The target is an ArsR family transcriptional regulator from Bacillota. The site considered here is largely helical and lies mostly near its C-terminus.

Target sequence: MWRNIGGVSVKKTLAITKALADENRLRIIMMVKDREACVCQIVEVIGNAPSTVSKHLSILKAAGLLDSYKQGRWIYYHRPARPSTAVEMALNFVFDSLKDSEVIAQDRLVGKVVCEQDPEELTKWQRER

The binder is an antibody Fv, starting from: VH: QVQLQHSGGGLEQPGGSLRISCAASGFTLSKSIVSWVRQAPGKGLQWVSTITNRGGTKHYADSVRGRFTVSRDTSKNMVYLQMNSLRVEDTALYYCVKALVYDLFWGQGTLVTVSS VL: DIQMTQSPATLSVSPGETVTLSCRASQSLDGGAAWYRHKAGQAPMILVSGYSNRASGAPARFSGSGYGTEFTLTITSLQSEDFAVYYCLQYGDTYLTFGQGTKVEVK

Numbering runs sequentially along each chain. Binder residues are marked heavy or light; all others are the target's. Every structure and outcome here is computed rather than measured. The starting Fv, which has no reliable modelled pose, is the first working design.

Does heavy R54N with light D93E compromise recognition of the target? Yes, predicted recognition is poorer, and the mutant is dropped. Neither design docks convincingly, so contacts cannot explain these changes in heavy CDR-H2 and light CDR-L3.

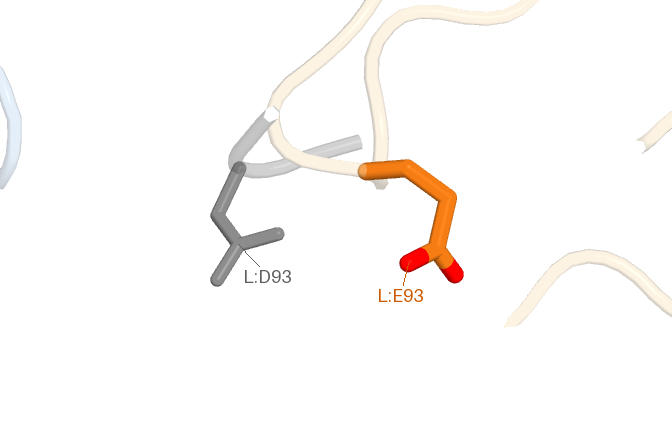
Light D93E, with no target residue near enough to draw; close-ups show old side chains gray, new ones orange and target residues blue. Dashes in these pictures mark polar contacts in a single prediction; a bond that most other predictions lack is treated as absent in the text.

Is binding preserved, improved or reduced following heavy R54Q with light G32L/D93A? Roughly preserved, by prediction. There is still no dependable pose to interpret, and the starting design stays.

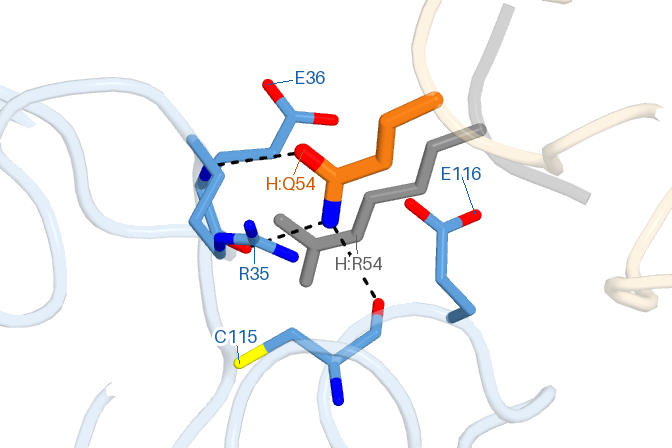
Heavy R54Q with target R35, E36, C115 and E116.

I need a binder at least as good as the working design. Does heavy N53R/L100F/V101L clear that bar? Yes, it is predicted to surpass it, and takes over. A defined pose emerges: heavy R53 lies against target Q117 and D118. In CDR-H3, heavy F100 contacts Q117, E121, L122 and W125, while heavy L101 meets V114, Q117 and W125 and hydrogen-bonds to Q117 through its backbone. Larger hydrophobic side chains plausibly suit this patch, though the three changes share the credit.

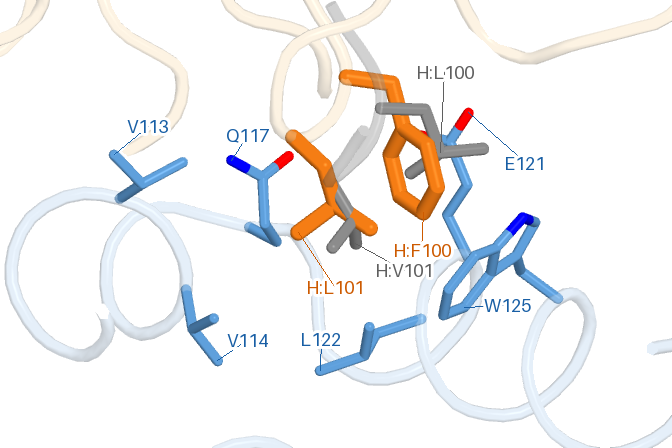
Heavy V101L and L100F with target V114, Q117, L122 and W125.

Would you expect heavy L101S with light Y51N to destabilise the complex? Yes, severely in the model, and the mutant is discarded. Heavy L101 covered target V114 and W125, and light Y51 in CDR-L2 rested on L109. Small polar replacements probably cannot bury those surfaces, and the pose is lost.

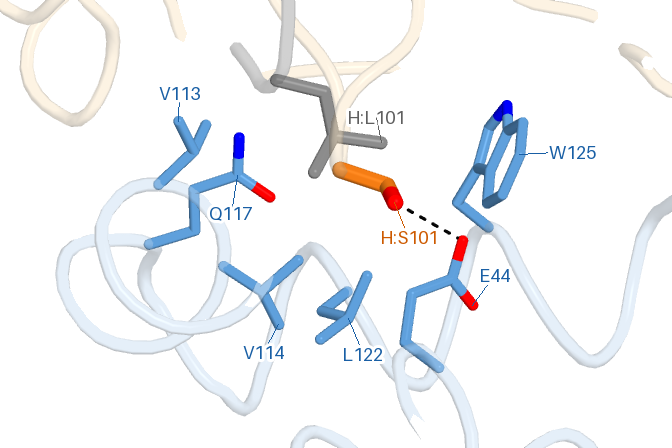
Heavy L101S with target V114, Q117 and W125.

Does heavy K98G/F100L compromise recognition? Yes, predicted recognition collapses, so neither change stays. Glycine cannot form heavy K98's salt bridge to target E121, and leucine lacks the ring that met L122 and W125. Either loss could explain why no clear pose remains.

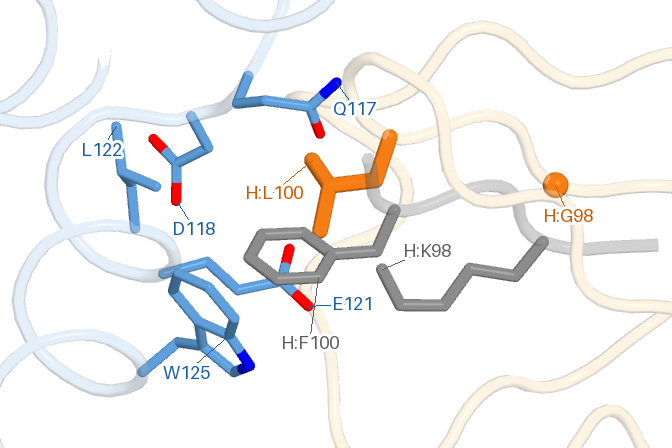
Heavy F100L and K98G with target E121, L122 and W125.

Is binding preserved, improved or reduced by heavy L101T with light G31L? Greatly reduced, the model predicts, and the working design stands. The pose dissolves. Threonine is shorter and more polar than the leucine against target V114 and W125, although added bulk at light G31, which grazed L109 and K112, may also matter.

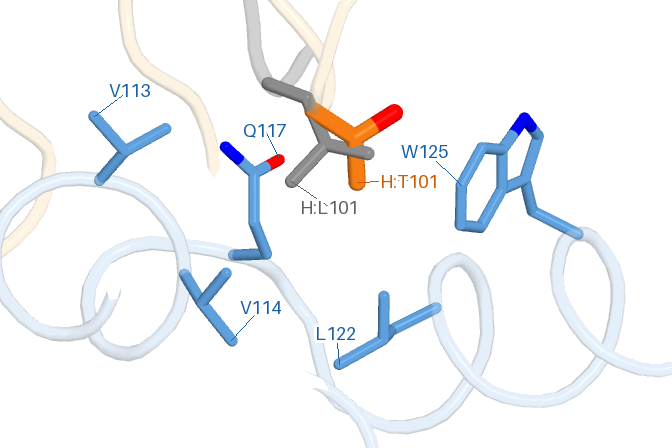
Heavy L101T with target V114, Q117 and W125.

Is heavy F100Y/L101F at least as good as the working design? Yes, it about matches it in prediction, without replacing it. Heavy Y100 keeps only target E121 and W125, while heavy F101 leaves V114, adds E121 and L122, and retains Q117 and W125. Heavy Y102 reaches W125, but light D30 loses its salt bridge to K112. Large side chains seem able to share this patch in different ways.

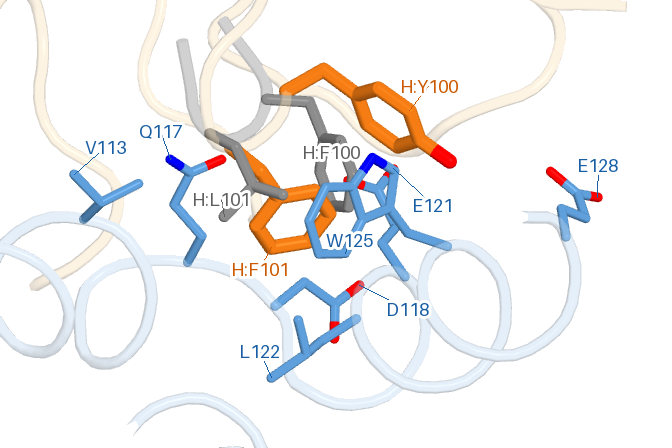
Heavy L101F and F100Y with target Q117, E121, L122 and W125.

Would heavy L101S with light D30W destabilise the complex? Yes, the predicted loss is large, and the mutant is set aside. Serine again removes the bulk against target V114 and W125, tryptophan cannot replace light D30's charge pairing with K112, and no firm pose survives.

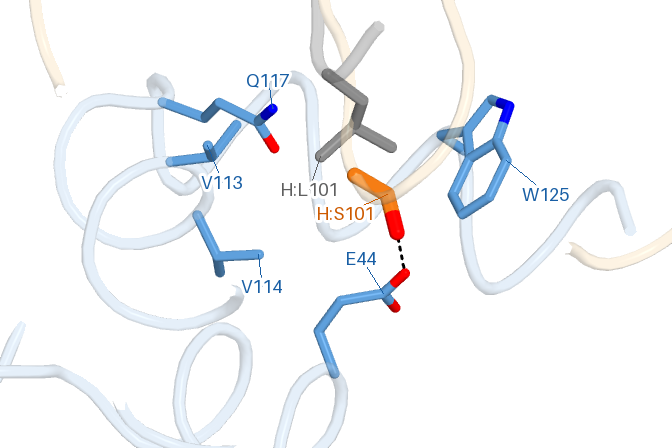
Heavy L101S with target V113, V114 and W125.

Does heavy L101A with light N53D compromise recognition? Yes, predicted recognition falls sharply, the pose is lost, and neither is kept. Light N53 only brushed target Q106, so suspicion falls on heavy 101. Alanine is nonpolar, which suggests size matters there, though every shrinking change has come with a partner.

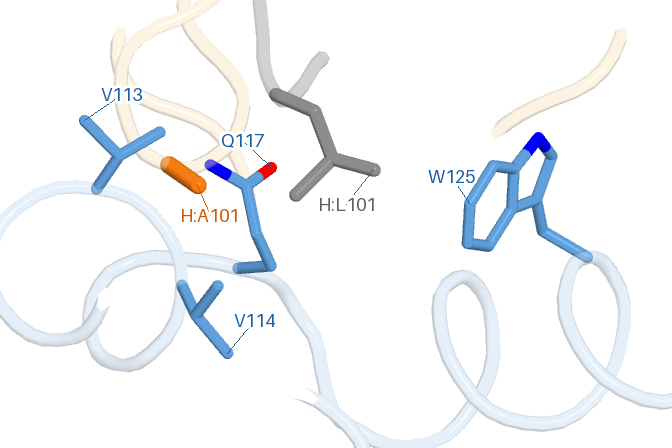
Heavy L101A with target V114, Q117 and W125.

Is binding preserved, improved or reduced following light G32L/D93A? Improved, by prediction, and both are adopted. In CDR-L1, light G32 skimmed target L109, whereas leucine sits on V113, a natural hydrophobic partner. Light A93 gives up a marginal contact with K112. Light D30 gains L109, and heavy I33 leaves E116. This pair brought no gain earlier alongside heavy R54Q, perhaps because there was no settled pose to build on.

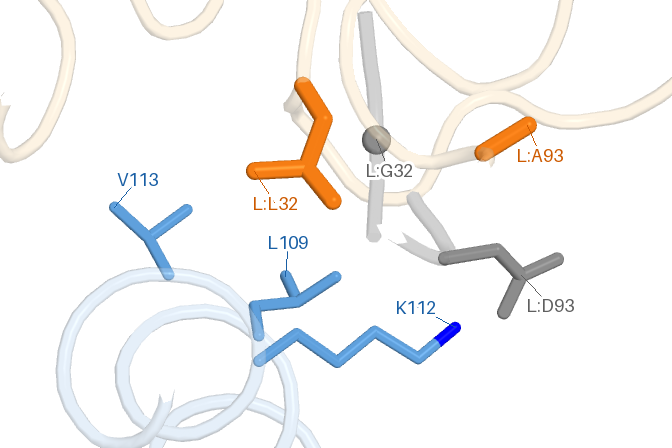
Light G32L and D93A with target L109, K112 and V113.

Does heavy R54V with light D30A meet the standard of the working design? Yes, it is predicted to exceed it, and succeeds it. Heavy R54 had no lasting contact; valine lies against target E116 and hydrogen-bonds to it through its backbone. Heavy R53 gains a similar bond, heavy I33 returns to E116, and light A93 meets K112. Light A30 trades L109 and the K112 salt bridge for Q106. The heavy K31–E120 bridge and heavy Y102's contact with V113 also go. A closer fit around E116 seems to outweigh these losses.

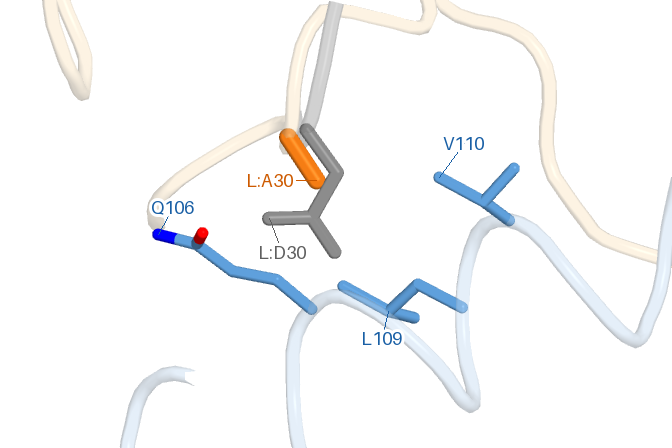
Light D30A with target Q106, L109 and V110.

Would you expect heavy Y102Q with light G92D to destabilise the complex? Yes, drastically in the model, so it is rejected. Heavy Y102 only grazed target E44 and V110, and light G92 only V113, which hardly explains the vanished pose. Glycine may permit a CDR-L3 shape that aspartate disrupts.

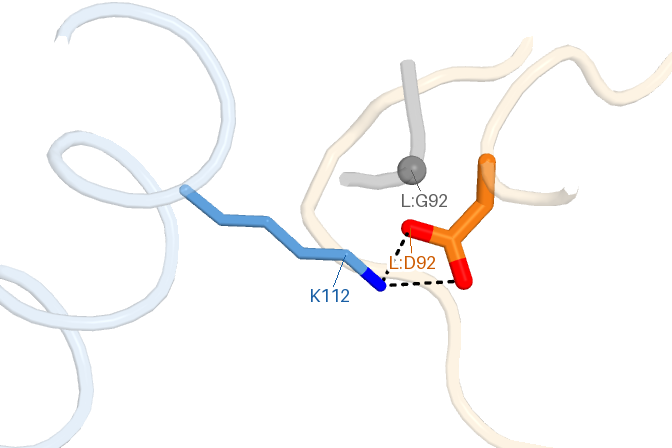
Light G92D with target K112.

Does heavy R53F/F100W with light A93V compromise recognition? Yes, predicted recognition is much worse, and the working design stays. Heavy F53 keeps target D118 but loses Q117 and E116, including the backbone hydrogen bond. Heavy W100 loses L122, light V93 loosens from K112, and the heavy K98–E121 bridge breaks. New bonds from heavy K31 to D118 and heavy Y102 to E44 apparently cannot compensate. Arginine probably suits this acidic stretch better than phenylalanine.

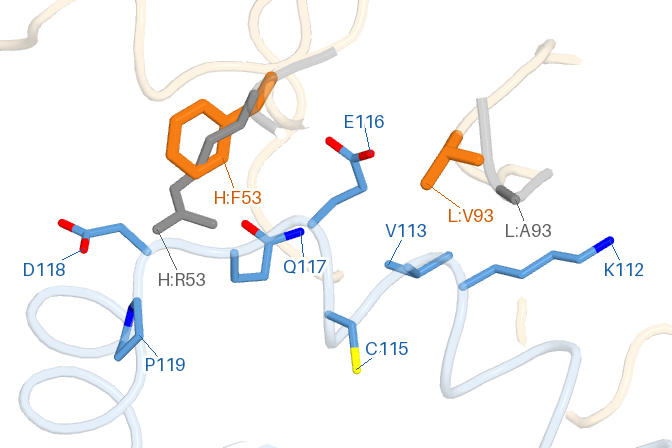
Heavy R53F and light A93V with target K112, E116, Q117 and D118.

Is binding preserved, improved or reduced by heavy Y102T with light Y91D? Greatly improved, in prediction, and both carry forward. Heavy T102 gives up faint contacts with target E44 and V110. Light D91 presses on V113, which the tyrosine only brushed, and light A93 joins it. Removing two bulky rings may let the surfaces settle closer, but the contacts explain little of so large a gain.

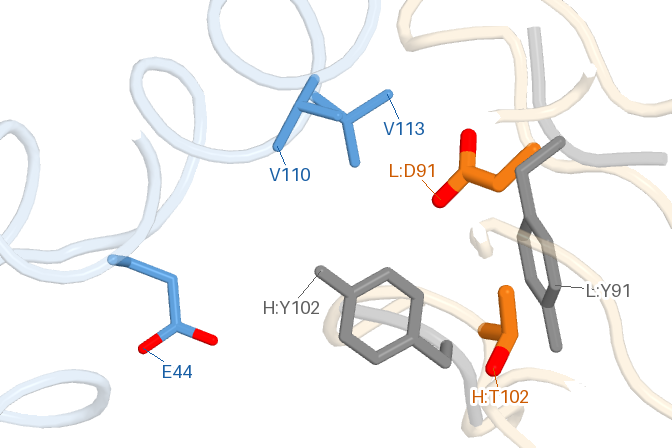
Light Y91D and heavy Y102T with target E44, V110 and V113.

Does heavy A99I with light G31Y at least equal the working design? Yes, it is predicted to do better, and is adopted. Heavy I99 just grazes target Q117, as alanine did. Light G31 had no stable contact, but tyrosine covers V110, V114 and E44 and hydrogen-bonds to E44, while light L29 gains Q106 and L109. A ring with a polar tip suits this mixed surface and is the likelier contributor.

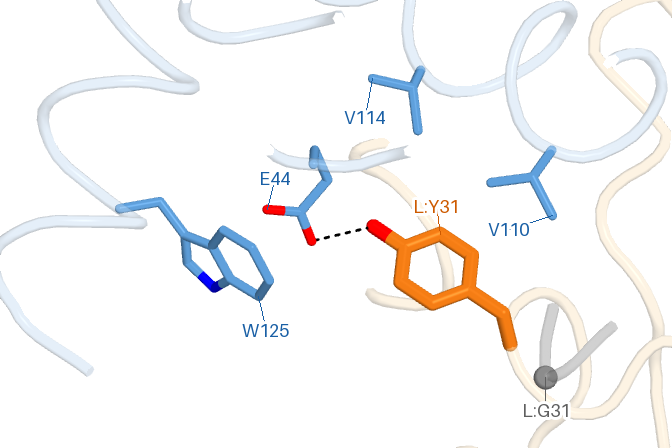
Light G31Y with target E44, V110 and V114.

That mutant is the best overall, predicted to bind far better than the start and with a confidently modelled interface: VH: QVQLQHSGGGLEQPGGSLRISCAASGFTLSKSIVSWVRQAPGKGLQWVSTITRVGGTKHYADSVRGRFTVSRDTSKNMVYLQMNSLRVEDTALYYCVKIFLTDLFWGQGTLVTVSS VL: DIQMTQSPATLSVSPGETVTLSCRASQSLAYLAAWYRHKAGQAPMILVSGYSNRASGAPARFSGSGYGTEFTLTITSLQSEDFAVYYCLQDGATYLTFGQGTKVEVK

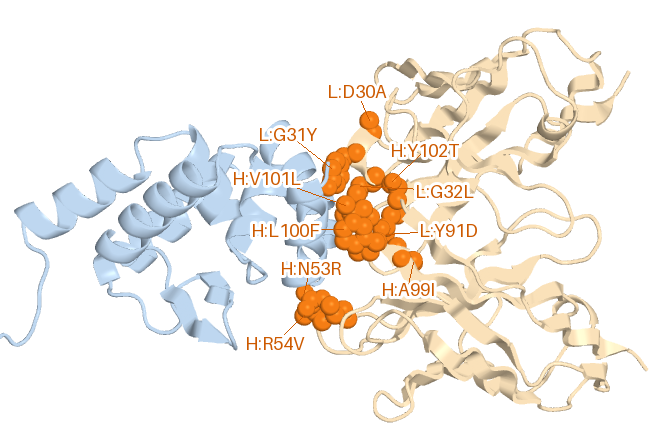
The final complex, with the target pale blue, the binder pale orange and changed side chains as orange spheres.

The predictions favor large hydrophobic residues at heavy 100 and 101, against target V114, Q117, L122 and W125, with heavy K98 pairing with E121. At E116–D118 they favor heavy R53, whose side chain hydrogen-bonds to the target backbone, beside a compact heavy V54. Along the helix carrying V110 and V113 they favor light Y31, which also reaches E44, and light L32, with the smaller light D91, light A93 and heavy T102. They disfavor mutants that shrink heavy 101, remove heavy K98 or R53, or put aspartate at light 92, although each of these changes was tested only in combination.